# A minibinder against a PRC-barrel domain-containing protein

The starting design is a 78-residue minibinder that rests its first and third helices on a PRC-barrel domain-containing protein from Actinomycetes, mostly against the target's loops.

Target sequence: MSYLMELWDYRPDVYDRGQSLDLVGYHVQATDGKIGSVDEATYEVGESYIIVDTGPWIFGKKVMLPAQVITSIDPQERYVHVARTKAEIKDSPEFDEARFKEPEYRASLGDYYGRFPR

Starting design: SLEQLLQQIQFAMEGYRDRYQNGRVPEEDLRVILSQLQNIQQRIRSGEIQSVEEAREQANQILRQFDAEQKRKRRAQQ

Predicted complex (target, then binder):
């Protein structure tokens, strides 16, 4: 149960480095390649996430990533690195800009990403 | 834990400072959000707020309201 709360929190080691934290526009790197750019980032405790504009990769689509999947932030190169593959992100519950704030979507996304090892 | 919450609030404050430095948040709006979040941190440290759930909800209400207002201002500029 406590691990689901941590899923929607940024990792402590992400914020210990005195780094730039305005993530909008940062390039998002999966373990096996670029997936897009940050469209939105939030800081609500226990409810933090980023929304990624995938551009041409999944044409016309955005994806939501819980904050815990971010492993590092590089403000010099403006990269956000995440601990998932492109395939894993593509297979996640589909983001719908009209419905993503509904609790059902967040629960399905939490269930999906909760299956992976830390 | 309340210690983790203090750190998470600090992380959010640094994020808003960066947004200000990048021109995404007006200076007066930055002062307001920082003052509100610092007030929550001080009340946690003094023992005035002892419930993790209460502290989290008060901080999240501030964060949620601020983000919504900033998003509304961005739309008004378009």
């Amino acid at each position: 149960m406590s691990y689901l709360m941590e899923l929607w929190d940024y990792r402590p080691d992400v914020y210990d480095r005195g780094q730039s934290l305005d993530l909008v526009g940062y390039h998002v790197q999966a373990t096996d390649g670029k997936i897009g750019s940050v469209d939105e980032a939030t800081y609500e405790v226990g409810e933090s996430y980023i929304i990624v504009d995938t551009g041409p990769w999944i044409f016309g689509k955005k994806v939501m990533l819980p904050a815990q999947v971010i492993t590092s932030i590089d403000p010099q190169e403006r990269y956000v690195h995440v601990a998932r593959t492109k395939a894993e992100i593509k297979d996640s519950p589909e983001f719908d800009e009209a419905r993503f704030k509904e609790p059902e979507y967040r629960a399905s996304l939490g269930d999906y990403y909760g299956r992976f090892p830390r | 834990s309340l210690e983790q919450l203090l750190q998470q609030i600090q992380f959010a404050m640094e994020g808003y400072r960066d947004r200000y430095q990048n021109g995404r948040v007006p200076e007066e709006d930055l002062r307001v959000i920082l003052s509100q979040l610092q007030n929550i941190q001080q009340r946690i440290r003094s023992g005035e707020i002892q419930s993790v759930e209460e502290a989290r909800e008060q901080a999240n209400q501030i964060l949620r309201q601020f983000d919504a207002e900033q998003k509304r201002k961005r739309r008004a500029q378009q």

Binder helix 1 runs past target Val45, Tyr43 and Leu21 and ends beside target Asp22. Helix 3 meets target Val45 and the acidic side chains of target Glu40, Glu44 and Glu47. All structures and outcomes here are computed predictions, not measurements.

Each step mutates the template, meaning the best design so far. Mutation names always refer to the binder.

## Backbone hydrogen bonds and the aromatic patch

In step 1, it would seem that p.Asn60Met lowers predicted affinity for the target. Binder Asn60, on helix 3, lies against target Glu44 and Val45 and hydrogen-bonds to the Val45 backbone. Methionine has no amide to make that bond, which may be why the variant cannot be placed reliably on the target.

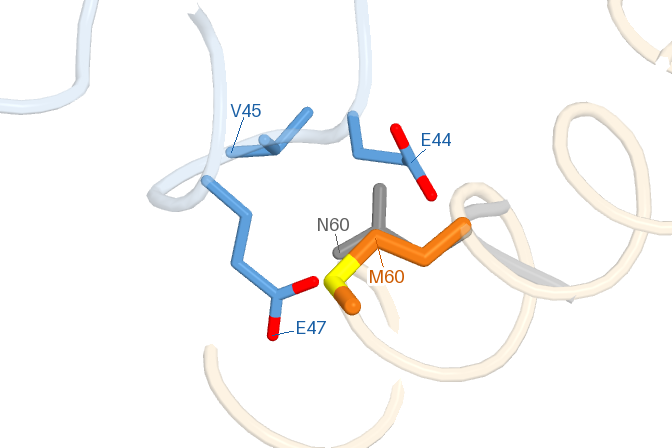
p.Asn60Met is laid onto the template's pose near target Glu44, Val45 and Glu47, with the old side chain gray, the new one orange and target residues blue. Only one of the repeated predictions is pictured each time, with dashes for its possible hydrogen bonds; the text follows the consensus of the predictions, so the two can differ.

After p.Phe11Met/p.Gly15Trp in step 2, the binder is predicted to hold the target more loosely than the template does. On helix 1, binder Phe11 sits among target Tyr10, Tyr15, Leu21 and Tyr43, while binder Gly15 just grazes the last two. No dependable bound arrangement emerges. Losing one ring could leave a gap and adding another could crowd the surface, but the two effects are not separated.

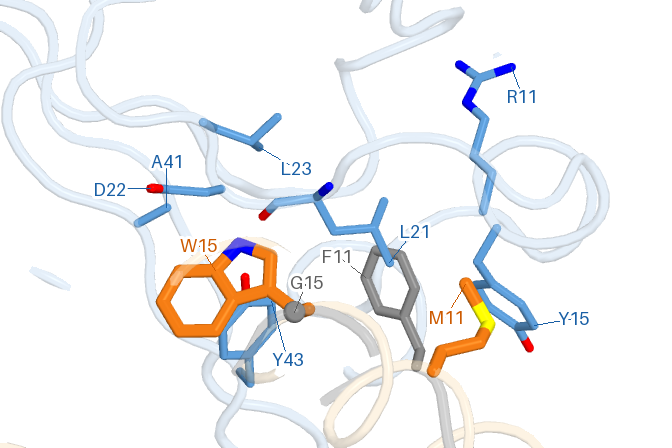
p.Phe11Met/p.Gly15Trp is laid onto the template's pose beside target Arg11, Tyr15, Leu21, Asp22, Leu23, Ala41 and Tyr43.

Step 3 examines p.Asp18Leu. Predicted binding is diminished by it. Binder Asp18, on helix 1, touches target Ser20 and Leu21 and hydrogen-bonds to the Leu21 backbone. Leucine has a similar branched shape but cannot accept a hydrogen bond, a plausible reason why the variant's placement is uncertain.

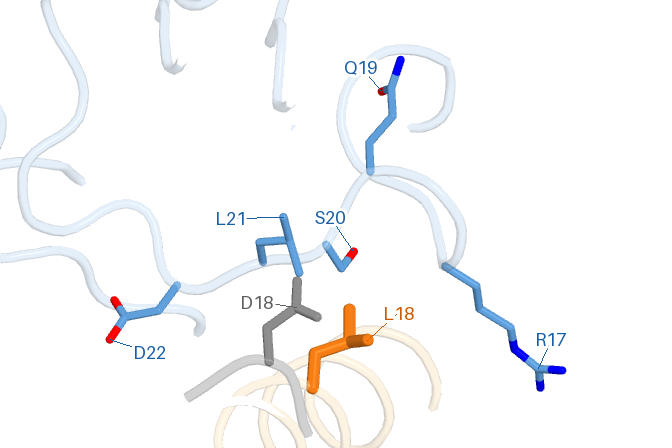
p.Asp18Leu is shown with target Arg17, Gln19, Ser20, Leu21 and Asp22.

In step 4, p.Asn60Asp appears to leave computed affinity lower, so the starting design remains the template. Aspartate nearly matches the asparagine that bonds to the backbone of target Val45, yet no clear binding mode results. Like methionine, it lacks a side-chain hydrogen-bond donor, and its charge may also be unwelcome beside target Glu44.

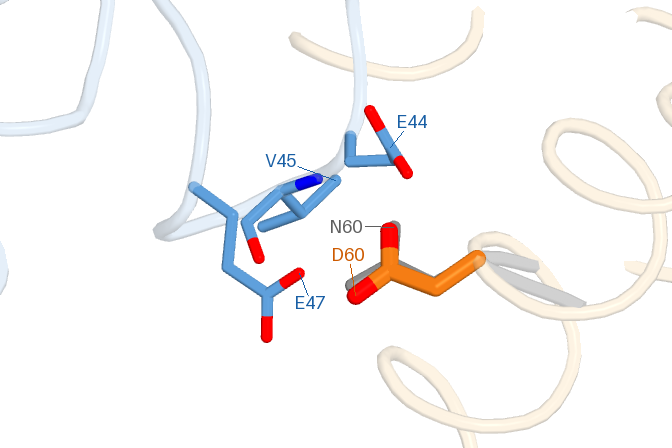
p.Asn60Asp is laid onto the template's pose near target Glu44, Val45 and Glu47.

## The two ends of helix 1

After p.Gln4Arg in step 5, the binder is predicted to hold the target far more tightly, and this variant becomes the template. Binder Gln4 has no consistent partner, and arginine only brushes target Pro12. Elsewhere, binder Asp18 gains a hydrogen bond to the backbone of target Asp22, while binder Arg24 stops packing against that residue. A positive charge may suit this acidic site, but these modest contact changes do not explain so large a gain.

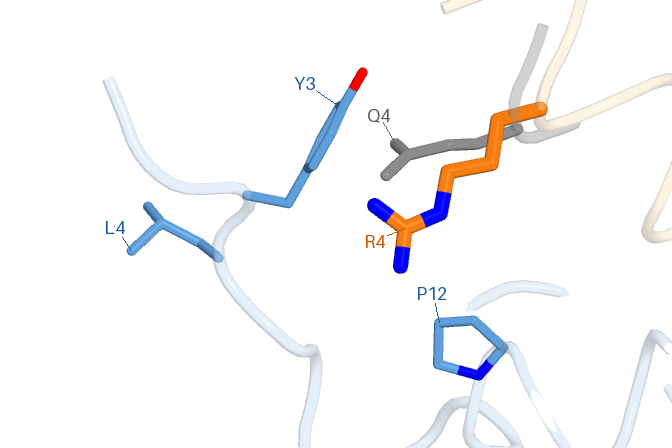
p.Gln4Arg is shown with target Tyr3, Leu4 and Pro12.

Step 6 tests p.Arg19Tyr. Modelled binding is greatly diminished by it. Binder Arg19 lies along target Asp22 and Tyr43 and hydrogen-bonds to the backbone of target Ala41. With tyrosine there is no trustworthy complex, perhaps because a rigid, neutral ring reproduces neither arginine's reach nor its charge.

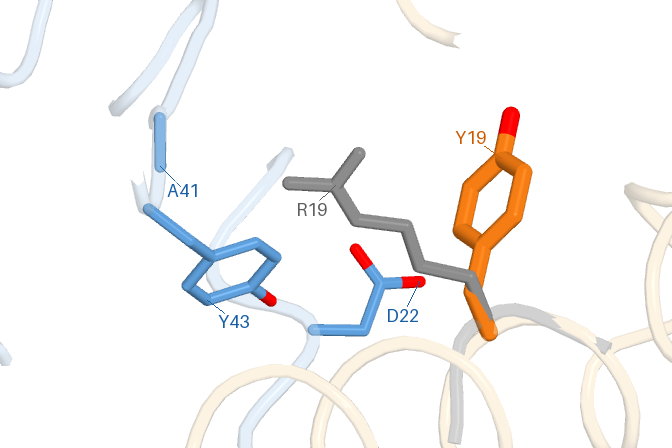
p.Arg19Tyr is laid onto the template's pose beside target Asp22, Ala41 and Tyr43.

## Around target Tyr43, Glu44 and Val45

In step 7, it would seem that p.Leu5Val/p.Leu63Ile raises predicted affinity, and both mutations join the template. Binder residue 5, on helix 1, still touches target Val45, and binder residue 63, on helix 3, still touches target Tyr43 and Glu44. Binder Arg4 and Gln8 gain packing against target Glu6 and Asp9, respectively. Binder Asp18 loses its bond to the target Asp22 backbone, and binder Lys71 its salt bridge to target Glu40. The β-branched side chains may seat the helices a little differently, though neither mutation can be credited alone.

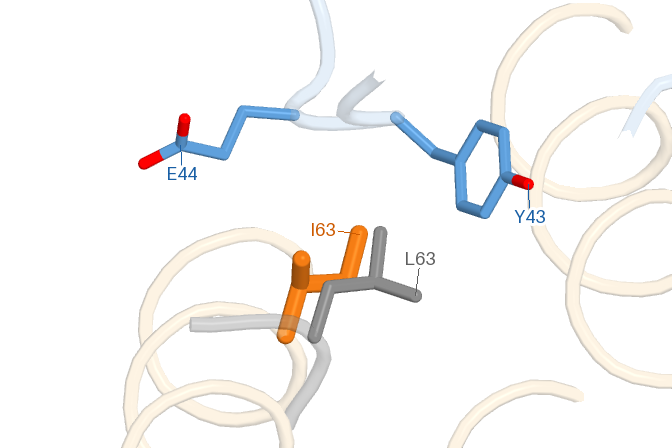
p.Leu63Ile is shown with target Tyr43 and Glu44.

After p.Phe11Arg/p.Asn60Tyr in step 8, the binder is expected to hold on far more loosely than the template does. A charged chain replaces the ring that meets target Tyr10, Tyr15 and Leu21, and a bulky ring replaces the amide bonded to the target Val45 backbone. The variant has no reliable position on the target, and either change could be responsible.

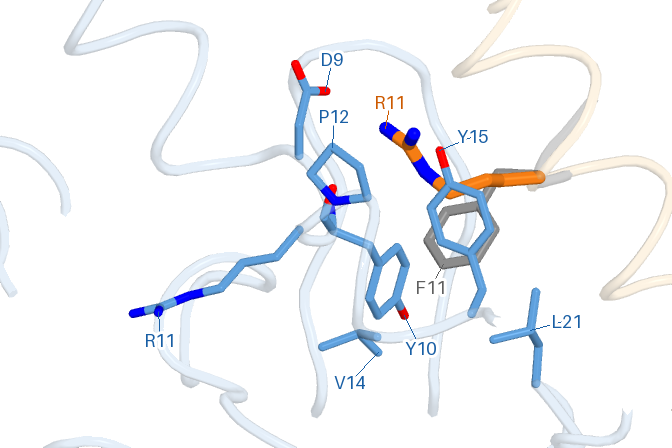
p.Phe11Arg is laid onto the template's pose among target Asp9, Tyr10, Arg11, Pro12, Val14, Tyr15 and Leu21.

Step 9 examines p.Tyr16Phe/p.Gln70Arg. Predicted binding is sharply reduced by the pair. Binder residue 16, on helix 1, rests against target Tyr43 with or without its hydroxyl, and binder residue 70, on helix 3, makes no lasting target contact in either form. The contacts leave this loss unexplained.

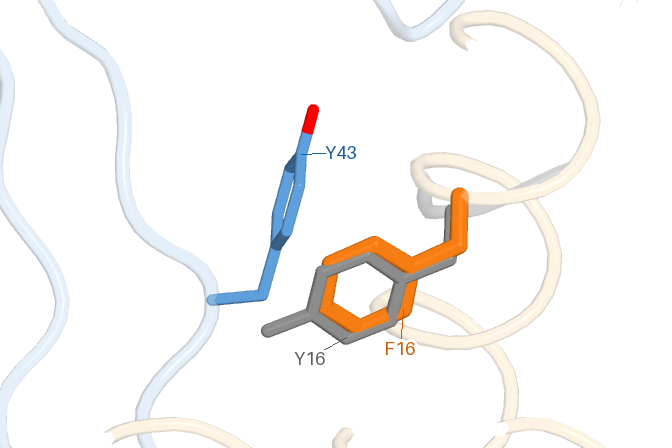
p.Tyr16Phe is shown with target Tyr43.

In step 10, p.Ile63Asn appears to leave computed affinity far lower. Binder Ile63 packs against target Tyr43 and Glu44, whereas asparagine instead hydrogen-bonds to the Tyr43 backbone. The new bond probably fails to repay the lost nonpolar packing and the cost of taking an amide out of water.

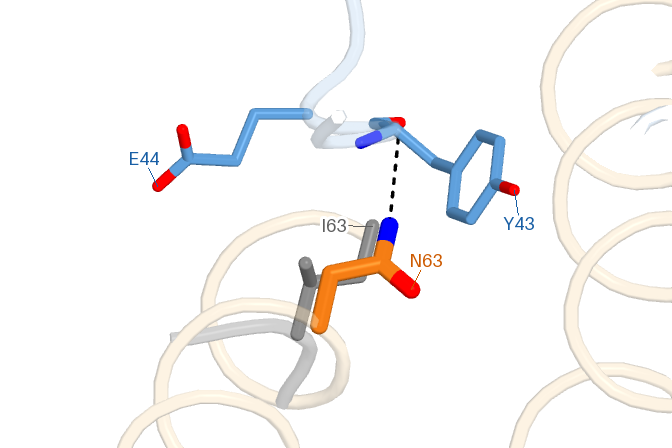
p.Ile63Asn is shown with target Tyr43 and Glu44.

## Around target Tyr15, Leu21 and Asp22

After p.Asp18Phe in step 11, the modelled hold on the target is far looser than the template's. Phenylalanine keeps the contact with target Ser20 but gives up both the packing against target Asp22 and the bond to the target Leu21 backbone. Binder Arg24 regains packing on target Asp22, evidently too little to compensate. As with leucine, the missing hydrogen-bond acceptor is a likely cause.

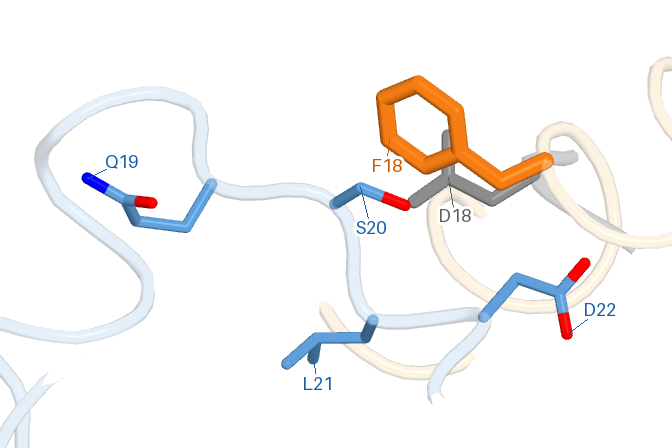
p.Asp18Phe is shown with target Gln19, Ser20, Leu21 and Asp22.

Step 12 tests p.Asp18Val/p.Arg19Lys. Computed binding is greatly diminished by it. Valine touches target Leu21 and Asp22, and lysine keeps arginine's packing against target Asp22 and Tyr43. However, the hydrogen bonds to target Tyr43 and to the backbone of target Leu21 and Ala41 disappear. Farther off, binder Arg4 leaves target Glu6, binder Gln8 trades packing for a hydrogen bond at target Asp9, and binder Lys71 recovers its salt bridge to target Glu40. The result suggests that packing and charge cannot replace the lost bonds, though each mutation's share is unknown.

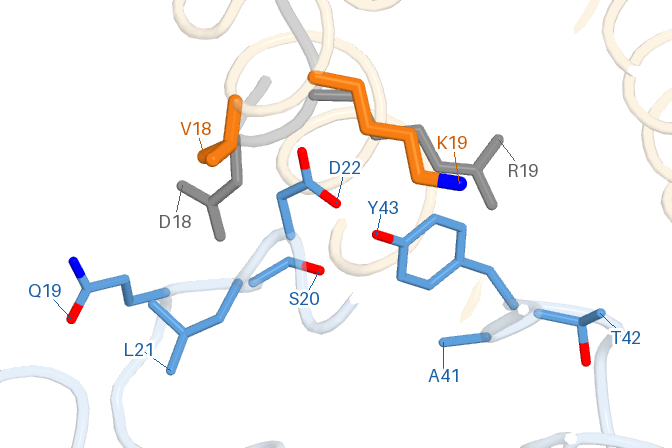
p.Asp18Val/p.Arg19Lys is shown with target Gln19, Ser20, Leu21, Asp22, Ala41, Thr42 and Tyr43.

In step 13, it would seem that p.Phe11Tyr/p.Asn22Lys leaves predicted affinity far lower. The tyrosine keeps target Tyr15 but loses target Tyr10 and Leu21, instead touching target Pro12 and bonding to its backbone. At the end of helix 1, binder Asn22 hydrogen-bonds to target Asp22. Lysine there packs against that aspartate, forms a salt bridge with it, and bonds to its backbone and to target Ser20, but also comes close to the positive target Arg78. The altered ring packing, the repulsion or both may outweigh the new polar contacts.

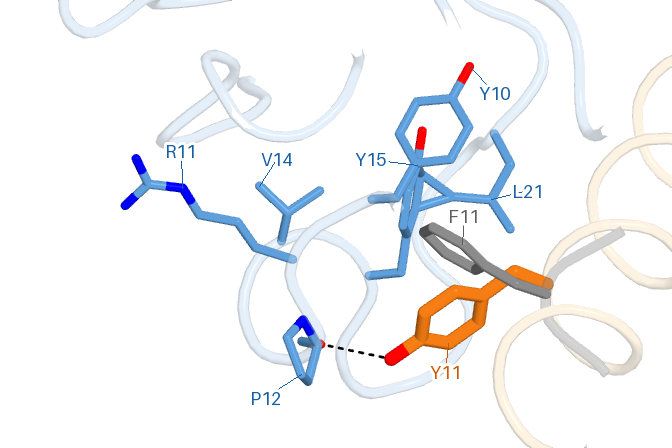
p.Phe11Tyr is shown with target Tyr10, Arg11, Pro12, Val14, Tyr15 and Leu21.

After p.Gly15Val in step 14, the binder is predicted to hold on far more loosely than the template does. Valine presses on target Leu21 and Tyr43, which glycine only skims. Meanwhile, binder Ala12 and Tyr16 lose their packing against target Tyr43, and binder Arg19 loses its bond to the target Ala41 backbone. The added bulk seems to act as a wedge, making its own contacts at its neighbours' expense.

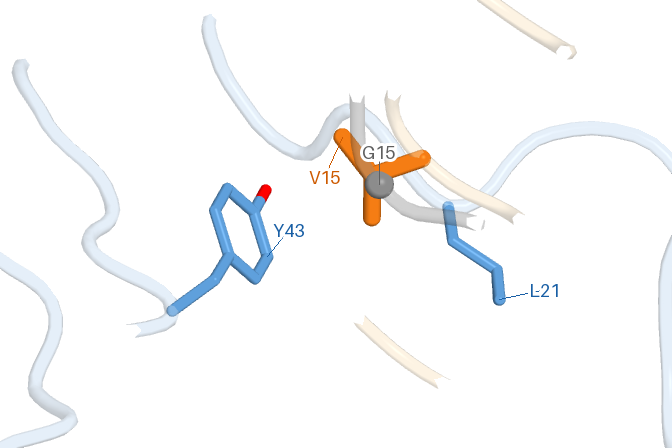
p.Gly15Val is shown with target Leu21 and Tyr43.

Step 15 examines p.Glu14Asn. Predicted binding is enhanced by it, and the mutation enters the template. Binder Glu14, on helix 1, hardly reaches target Leu21, whereas asparagine settles against target Tyr15. A shorter, neutral side chain may fit better beside that ring, and removing a negative charge may ease the approach to an acidic surface.

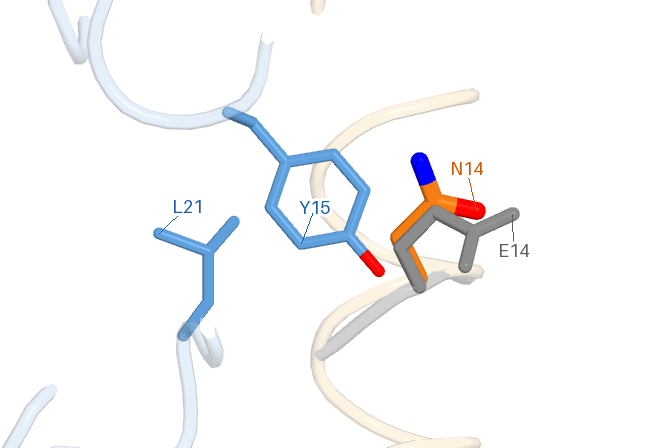
p.Glu14Asn is shown with target Tyr15 and Leu21.

In step 16, p.Arg4Asn/p.Gly15Leu appears to leave modelled affinity far lower. In the template, binder Arg4 packs against target Glu6 and forms a salt bridge with it, which asparagine cannot do. Leucine adds bulk where binder Gly15 faces target Leu21 and Tyr43. The variant finds no convincing fit. Crowding would agree with the valine and tryptophan variants, but the lost charge may also contribute.

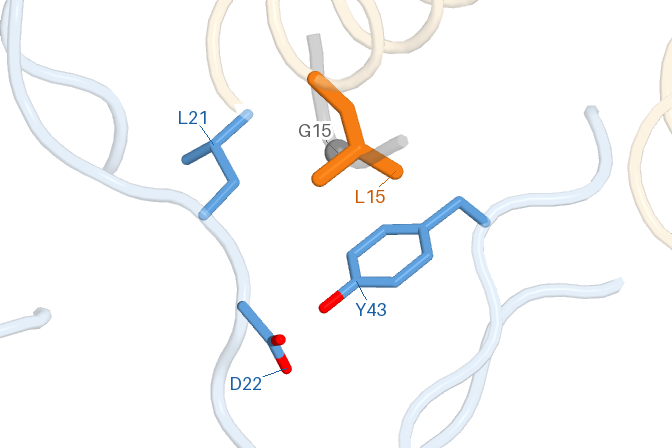
p.Gly15Leu is shown with target Leu21, Asp22 and Tyr43.

## The whole interface

The best design of the series is the step 15 variant, p.Gln4Arg/p.Leu5Val/p.Glu14Asn/p.Leu63Ile. Its interface is modelled with confidence, and its predicted binding is far better than the starting design's.

Final design: SLERVLQQIQFAMNGYRDRYQNGRVPEEDLRVILSQLQNIQQRIRSGEIQSVEEAREQANQIIRQFDAEQKRKRRAQQ

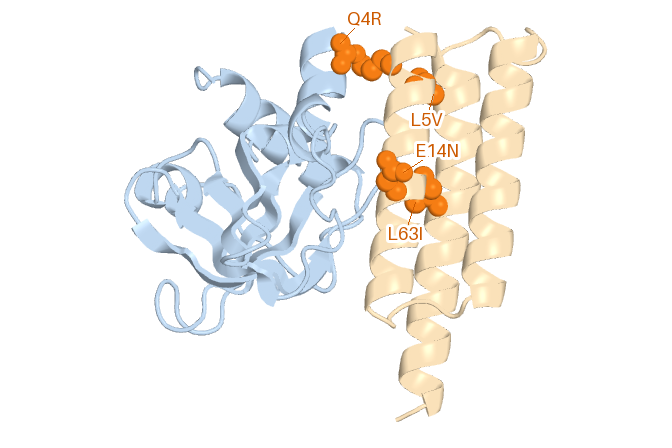
The final complex shows the target in pale blue and the binder in pale orange, with side chains that differ from the start as orange spheres.

On binder helix 1, the predictions favor phenylalanine at 11 against target Tyr10, Tyr15 and Leu21, although it is only ever replaced alongside another residue. They favor a neutral asparagine at 14 and glycine at 15, which appears to let binder Ala12 and Tyr16 reach target Tyr43. Binder Asp18 and Arg19 supply hydrogen bonds to the target backbone, and arginine at 4 offers a positive charge to target Glu6.

On helix 3, they favor an amide at 60 for the backbone of target Val45, and a nonpolar side chain at 63, with isoleucine there and valine at 5 preferred as a pair. They disfavor bulk at binder position 15, hydrophobic residues at 18, tyrosine at 19, methionine or aspartate at 60, and asparagine at 63. Across this series, added contacts do not make up for losing the backbone hydrogen bonds at target Leu21 and Ala41.